Student: The target is a DUF2690 domain-containing protein from Streptomyces, possibly just one domain of it: MGVVTAVAGALATVGADQLPKLFEDPPPGCPGAGCDGRSPKDSGCAYDATTWEPKEGNPVRIHLRYSKSCGAVWGRIVNGEPGDMVTLRVSGGAARSASIDYRHDKYTTMATVGPTFRVRLCAVPTTIPRRTVTWVKYCFEATEHVPWE

The starting binder is a nanobody: QVQLVESGGGLVQAGGSLRLSCAASGRTISNYIMGWFRQAPGKEREIVGAINPDGDSTYYADSVRGRVTISRDYAQNTVYLQMNSLKPEDTAVYYCAARRNPPGSGYLTLGNVDYWGQGTQVTVSS

The two are predicted to dock like this:
């Protein structure tokens, strides 16, 4: 009774409107100003996030991530090495940065944005002595109108 | 369009120094990734190094790291390659290269260079 009911009850206590949340993105946990400076993953904001990246073939890439429901953006750096850094600055708003400390990627904490915004995202090569750096610091700007994916 | 003209090449003894200049005309290169390539006889053209549009980030090939410096002068629309501790292996034609900086681009390859200079010969004698 209790064991079978608990298993079936766990699935049964998720009503029809709750079923998509178990198998799809949950709602965000910190809309608006409450998201500022927080982890996008821990806050649930990554679930509805869209991405902008110019397709320029950089060996180390940065992504601008945007959650409309949270009203927040953050940066992510991928295919990098320890010490490579992503920086984000919202015009009239917060700045965030993160350096890869393990493996090949890292993301920043969130910066809040309104429905219109302009952000600058930069990739910065490590200054740690290395032999395989083949790229230089680069940046791009983005608004709410870029072709988000 | 952009024209690039290299100068400063010549003959130098091993251990010596040489400064190459690349003067750009037709358009300011302040928004370009600039770099230097070289080609020794019988070898493929290879990157020496690059500098970003803002001038605050550079990279260099392992074969020259620690011996060369790329800098740029925005007022003169010019890029420099300072070469120190020159070796006979540095003998090559040196080419200035410019890549138009589309948003979000931070690297320079043979395949993505938009403008080349005609080259300047550097010869390092032993």
């Amino acid at each position: 009774m209790g064991v079978v009911t608990a298993v079936a009850g766990a699935l049964a206590t998720v009503g029809a409107d709750q079923l998509p949340k178990l198998f799809e993105d949950p709602p965000p946990g910190c809309p608006g100003a409450g998201c500022d400076g927080r982890s996008p993953k821990d806050s649930g904001c990554a679930y509805d996030a869209t991405t902008w990246e110019p397709k320029e073939g950089n060996p180390v890439r940065i992504h601008l991530r945007y959650s409309k429901s949270c009203g927040a953006v953050w940066g992510r750096i991928v295919n990098g090495e320890p010490g490579d850094m992503v920086t984000l600055r919202v015009s009239g708003g917060a700045a965030r940065s993160a350096s890869i400390d393990y493996r090949h990627d890292k993301y920043t904490t969130m910066a809040t944005v309104g429905p219109t915004f302009r952000v600058r995202l930069c990739a910065v090569p490590t200054t740690i002595p290395r032999r395989t750096v083949t790229w230089v610091k680069y940046c791009f700007e983005a608004t709410e109108h870029v072709p988000w994916e | 369009q952009v024209q690039l003209v290299e100068s400063g090449g010549g003959l130098v003894q091993a251990g010596g120094s040489l400064r190459l200049s690349c003067a750009a005309s037709g358009r300011t290169i302040s928004n370009y990734i600039m770099g230097w390539f070289r080609q020794a006889p019988g070898k493929e053209r290879e990157i020496v190094g690059a500098i970003n549009p803002d001038g605050d980030s550079t990279y260099y090939a392992d074969s020259v790291r620690g011996r060369v410096t790329i800098s740029r002068d925005y007022a003169q629309n010019t890029v420099y390659l300072q070469m120190n501790s020159l070796k006979p292996e540095d003998t090559a034609v040196y080419y200035c290269a410019a890549r138009r900086n589309p948003p979000g681009s931070g690297y320079l390859t043979l395949g993505n260079v938009d403008y080349w200079g005609q080259g300047t010969q550097v010869t390092v004698s032993s």

Where do they meet?

Tutor: Numbering each chain sequentially, the binder's CDR2 loop lies along target residues 133 to 137 and reaches Arg120. CDR3 meets the target's loop at 56 to 59, plus residues 135, 136 and 139. All structures and binding effects here are computed predictions, not experimental findings.

Student: Is the design with tyrosine in place of Thr58 in CDR2 and isoleucine in place of Gly104 in CDR3 a stronger binder?

Tutor: No, it's predicted to be weaker. Position 58 only grazes target Val136 either way. Ile104 gains contact with target Pro54, Glu56 and Phe140 but loses glycine's backbone hydrogen bond to Cys139, and binder Ser105 leaves Glu56. Crowding in CDR3 is a plausible cause.

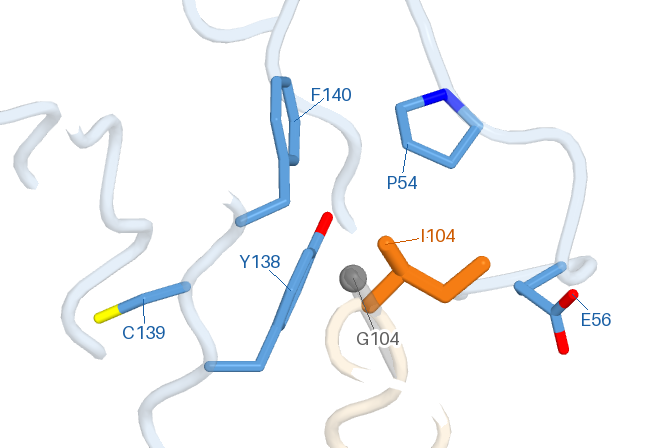
Isoleucine in place of Gly104 near target Pro54, Glu56 and Phe140, with old in gray, new in orange and target residues in blue. These views use one predicted model apiece and draw its polar contacts as dashes; a bond that most other predictions lack is treated as absent in the text.

Student: Could glutamate in place of Asp54 in CDR2 and glutamine in place of Pro103 in CDR3 give a tighter hold?

Tutor: Yes, a tighter predicted hold, and this becomes the baseline. The longer Glu54 keeps the salt bridge to target Arg120, while Gln103 rests against target Phe140, which proline only brushed. Either mutation could be responsible.

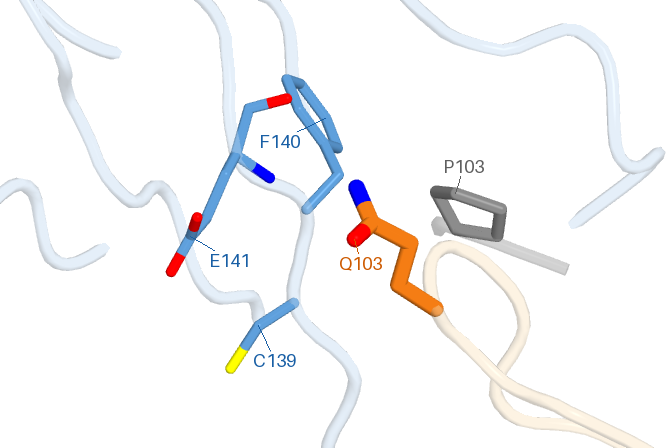
Glutamine in place of Pro103, with target Cys139, Phe140 and Glu141.

Student: What's alanine in place of Ser105 in CDR3 likely to do to binding?

Tutor: Likely enhance it, so Ala105 joins the baseline. Both residues lie against target Glu56, so the contacts don't explain the gain. Perhaps a methyl group is easier to bury here than a hydroxyl.

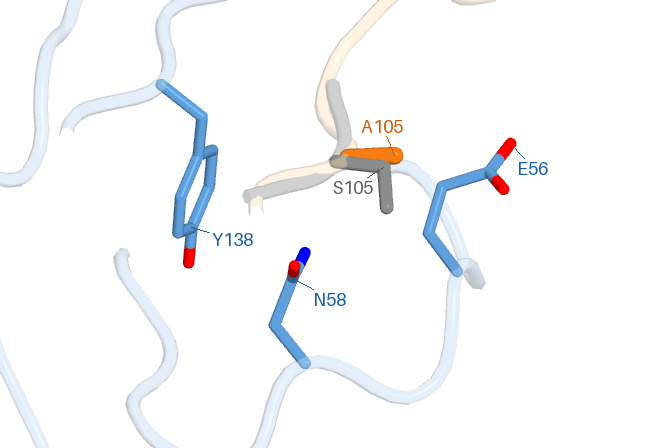
Alanine in place of Ser105, with target Glu56, Asn58 and Tyr138.

Student: Is the design with arginine in place of Ser30 in CDR1 and proline in place of Gln103 stronger?

Tutor: No, it's predicted to bind about as well, and the baseline stands. Neither residue at 30 makes lasting contact. Proline gives up glutamine's packing against target Phe140 and its hydrogen bond to the Glu141 backbone. Binder Tyr59 also loses contacts, but new ones elsewhere, including a salt bridge from binder Asp62 to target Arg130, may compensate.

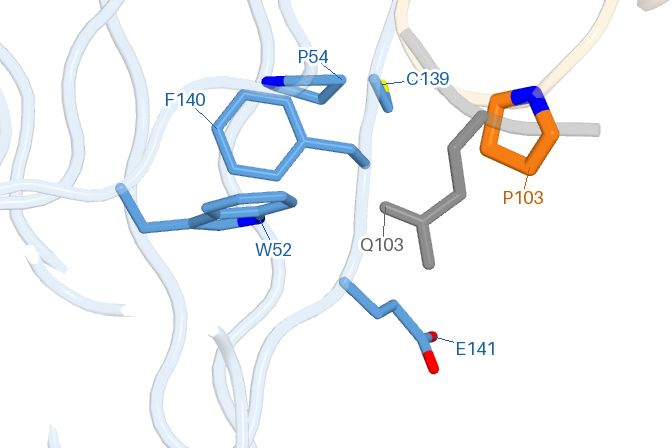
Proline in place of Gln103, with target Pro54, Phe140 and Glu141.

Student: Could tryptophan in place of Asp56 and lysine in place of Tyr59, both in CDR2, tighten the hold?

Tutor: No, the predicted hold is far looser, and the binder can't be placed reliably. In the baseline, Asp56 pairs with target Lys137 and Tyr59 lies across target residues 133 to 136. Losing the negative charge, the flat ring or both could explain it.

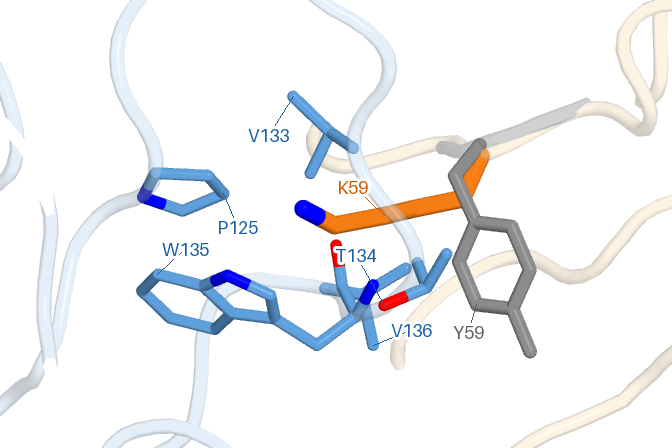
Lysine in place of Tyr59, overlaid on the baseline pose beside target Val133 through Val136.

Student: What's tryptophan in place of Thr58 likely to do?

Tutor: Likely nothing, so threonine stays. Threonine skims target Val136, and even the large indole only skims Trp135 and Val136. This side chain seems to lie outside the main interface.

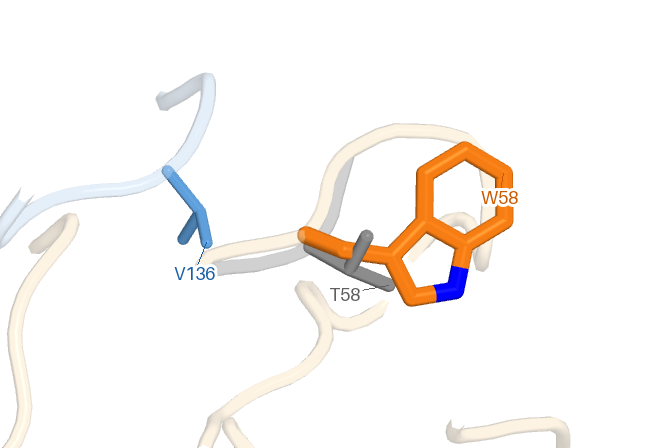
Tryptophan in place of Thr58, with target Val136.

Student: Is the design with methionine in place of Asn52 and aspartate in place of Glu54, both in CDR2, stronger?

Tutor: No, it's predicted to be far weaker, with no dependable placement. Asn52 sits against target Val136 and hydrogen-bonds to the Lys137 backbone, a bond methionine is ill suited to make. Since Asp54 reaches target Arg120 in the starting design, methionine is the likelier cause.

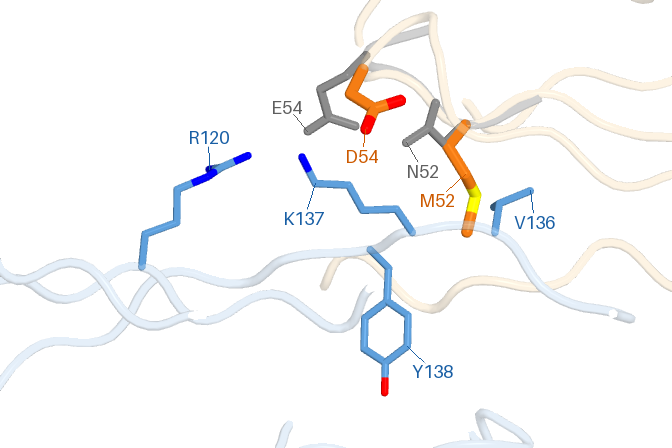
Methionine in place of Asn52 and aspartate in place of Glu54, overlaid on the baseline pose near target Arg120, Val136 and Lys137.

Student: Could isoleucine in place of Ala50 and leucine in place of Ser57, both in CDR2, give a tighter hold?

Tutor: No, a far looser one is expected, and the binding mode is uncertain. Ala50 lightly touches target Val136, while Ser57 nestles against Val136 and Lys137 and bonds to the latter's backbone. Leucine has no hydroxyl, and either larger side chain may crowd the fit.

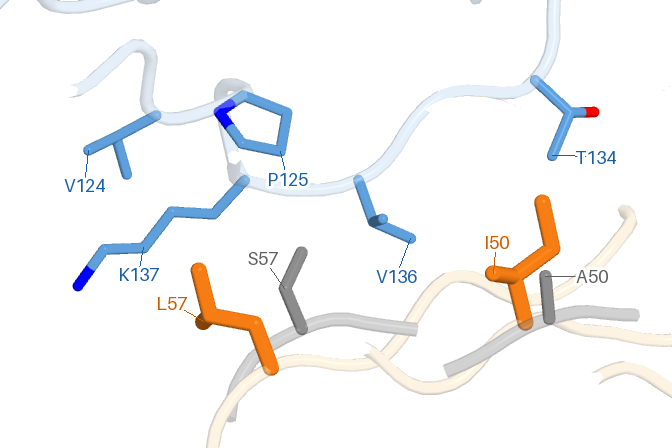
Isoleucine in place of Ala50 and leucine in place of Ser57, with target Thr134, Val136 and Lys137.

Student: What are glutamate in place of Thr58 and leucine in place of Tyr107 in CDR3 likely to do?

Tutor: Likely diminish binding. Glu58 makes only glancing contacts. Tyr107 hydrogen-bonds to the backbone of target Glu56 and Gly57 and fits against Gly57, Asn58, Pro59 and Trp135. Leucine keeps only Pro59, so losing the ring and hydroxyl probably matters most.

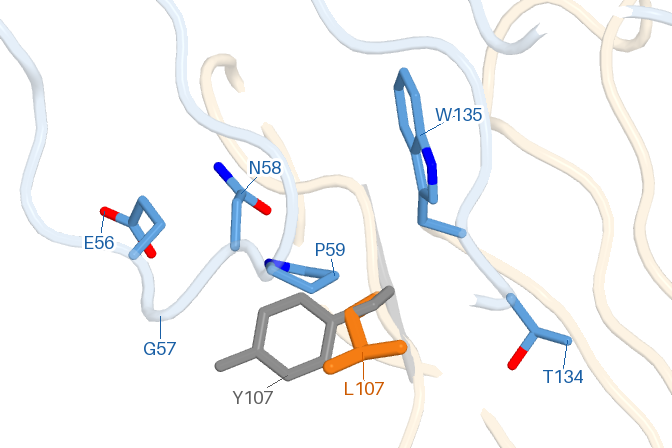
Leucine in place of Tyr107, with target Glu56 through Pro59 and Trp135.

Student: Is the design with phenylalanine in place of Ala50 and isoleucine in place of Asn52 stronger?

Tutor: No, it's predicted to be far weaker, and it docks differently. Phe50 has no stable contact, and Ile52 meets target Lys41 instead of Val136 and Lys137. The original site may not accommodate the added bulk or the loss of asparagine's hydrogen bond.

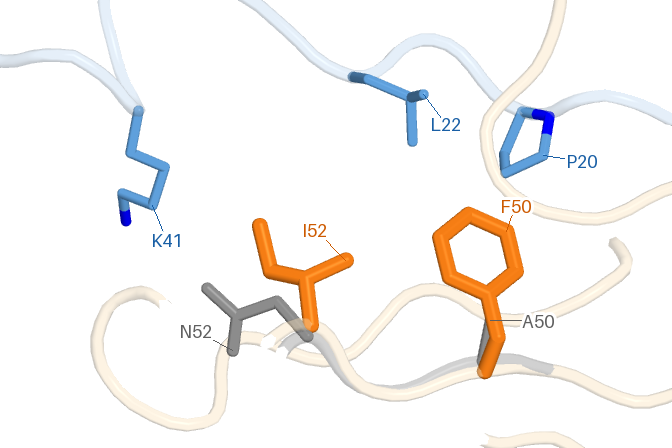
Phenylalanine in place of Ala50 and isoleucine in place of Asn52 near target Pro20, Leu22 and Lys41, with the baseline overlaid on the new pose.

Student: Could serine in place of Gly104 tighten the hold?

Tutor: No, the modelled hold is looser. Serine keeps the backbone bonds to target Asn58 and Cys139 and adds contact with Pro54 and Phe140, but binder Arg99 loses its salt bridge to target Glu56. Even a small side chain may nudge the loop out of position.

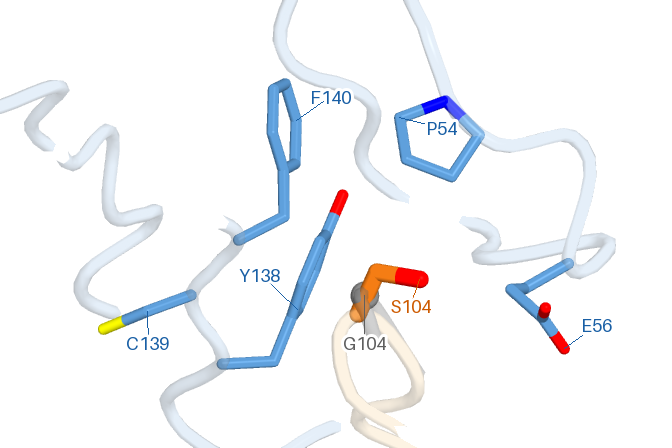
Serine in place of Gly104, with target Pro54, Cys139 and Phe140.

Student: What are serine in place of Pro102 and arginine in place of Leu110, both in CDR3, likely to do?

Tutor: Likely enhance binding, and both enter the baseline. Neither position keeps consistent contact with the target before or after, so the contacts offer no explanation. An effect on loop shape is possible.

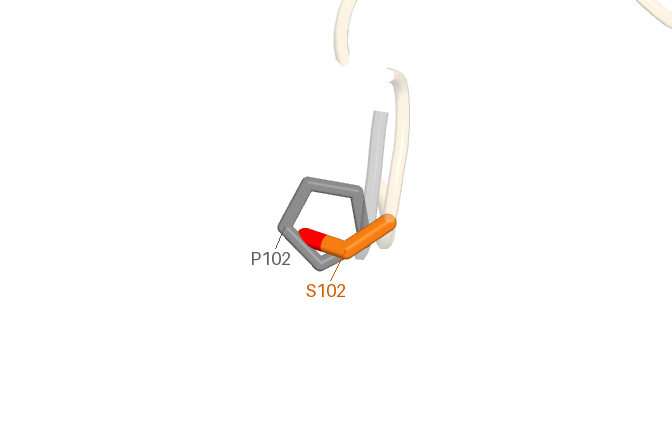
Serine in place of Pro102, with no target residue close enough to draw.

Student: Is the design with aspartate in place of Gly104 stronger?

Tutor: No, it's predicted to be weaker. Aspartate touches target Pro54 and Phe140 but loses the Cys139 bond. Binder Tyr59 also loses contacts with target residues 133 to 135, though others form at Pro129 and Arg131. As with serine, a side chain here seems to disturb the wider fit.

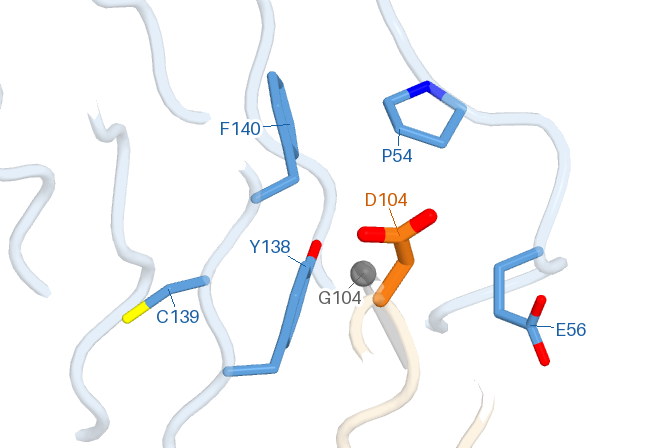
Aspartate in place of Gly104, with target Pro54, Cys139 and Phe140.

Student: Could arginine in place of Tyr59 and tyrosine in place of Gly104 give a tighter hold?

Tutor: No, a far looser one is predicted. Arg59 covers much of tyrosine's surface but trades a backbone bond at target Thr134 for one at Thr126, and brings positive charge near target Arg130. Tyr104 loses the Cys139 bond, and binder Arg99 loses its salt bridge. Repulsion and crowding may both contribute.

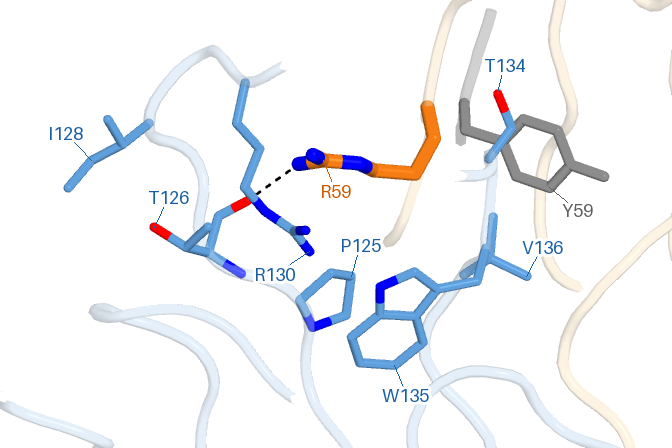
Arginine in place of Tyr59, with target Thr126, Arg130 and Thr134 through Val136.

Student: What are lysine in place of Arg99 and glycine in place of Tyr107, both in CDR3, likely to do?

Tutor: Likely diminish binding. Lysine keeps the charge but not the salt bridge to target Glu56, perhaps because it is shorter. Glycine loses tyrosine's hydrogen bonds and only brushes target Asn58, Pro59 and Thr134. Binder Tyr59 also slips off target Trp135 and Val136.

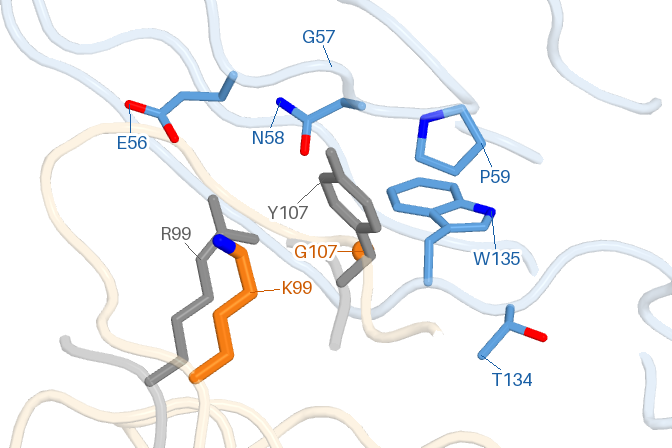
Lysine in place of Arg99 and glycine in place of Tyr107, with target Glu56 through Pro59 and Trp135.

Student: Is the design with isoleucine in place of Ser57 and leucine in place of Arg99 stronger?

Tutor: No, it's predicted to be far weaker, with no trustworthy pose. These hydrocarbon side chains can replace neither serine's hydrogen bond to the target's Lys137 backbone nor arginine's pairing with Glu56. Either loss could matter.

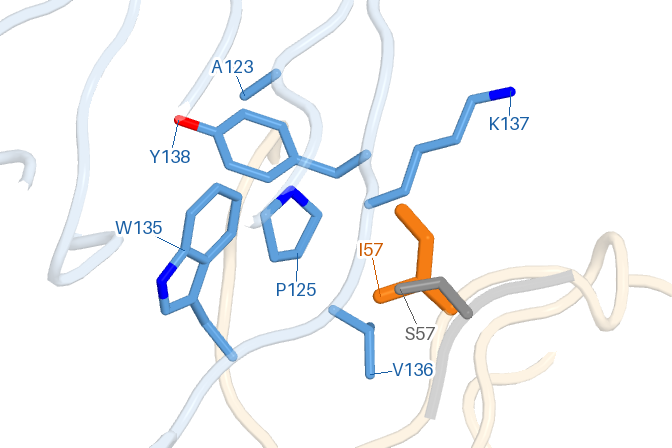
Isoleucine in place of Ser57, overlaid on the baseline pose near target Val136 and Lys137.

Student: Could tyrosine in place of Arg99 and tryptophan in place of Gly104 tighten the hold?

Tutor: No, the predicted hold is far looser, and the binder shifts. Tyr99 loses target Glu56, while Trp104 lies against target Lys55 without glycine's bonds to Asn58 and Cys139. The indole may be too large for the original fit, and new packing elsewhere doesn't appear to compensate.

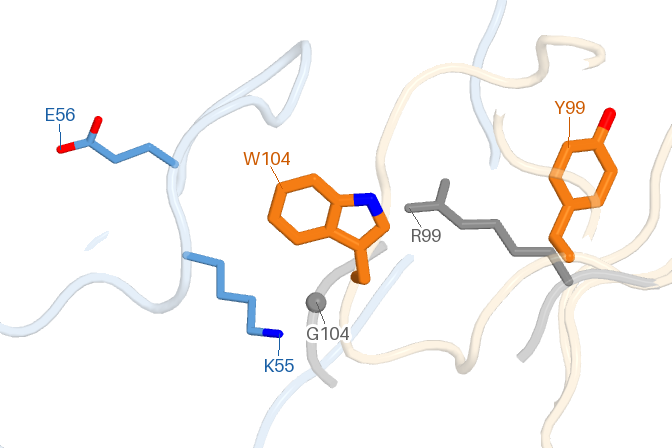
Tyrosine in place of Arg99 and tryptophan in place of Gly104 near target Lys55 and Glu56, with the baseline overlaid on the new pose.

Student: Which design is best overall?

Tutor: The one carrying Glu54, Ser102, Gln103, Ala105 and Arg110. It is predicted to bind far better than the start, with a confidently modelled interface. Its sequence is: QVQLVESGGGLVQAGGSLRLSCAASGRTISNYIMGWFRQAPGKEREIVGAINPEGDSTYYADSVRGRVTISRDYAQNTVYLQMNSLKPEDTAVYYCAARRNSQGAGYLTRGNVDYWGQGTQVTVSS

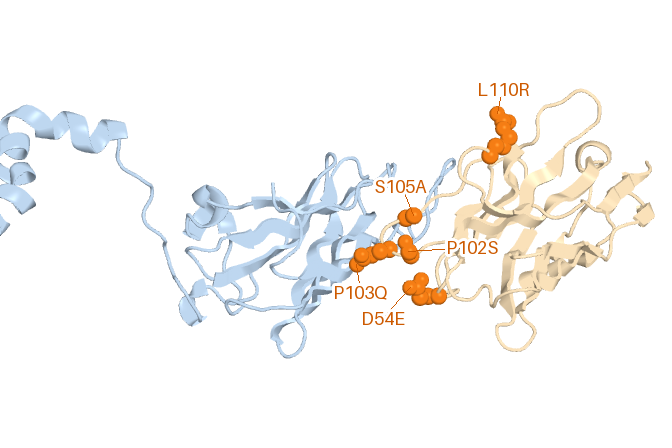
The final complex, with the target pale blue, the binder pale orange and side chains that differ from the start as orange spheres.

Student: So what does this target want from a binder?

Tutor: In CDR2, the predictions favor compact polar residues, Asn52 and Ser57, bonding to the target's Lys137 backbone. Acidic side chains at binder positions 54 and 56 meet target Arg120 and Lys137, and Tyr59 covers target residues 133 to 136. Framework residues Asp62 and Arg65 add hydrogen bonds at target residues 130 to 132.

In CDR3, they favor Arg99 opposite target Glu56, Gly104 and Gly106 making backbone bonds, alanine at 105, and Tyr107's ring and hydroxyl against the target's loop at 56 to 59. Binder positions 58 and 103 seem more forgiving.

They argue most directly against a side chain at binder position 104. On evidence from paired mutations only, they also disfavor larger hydrophobic residues at 50, 52, 56 and 57, positive charge at 59, and replacing Arg99 or Tyr107.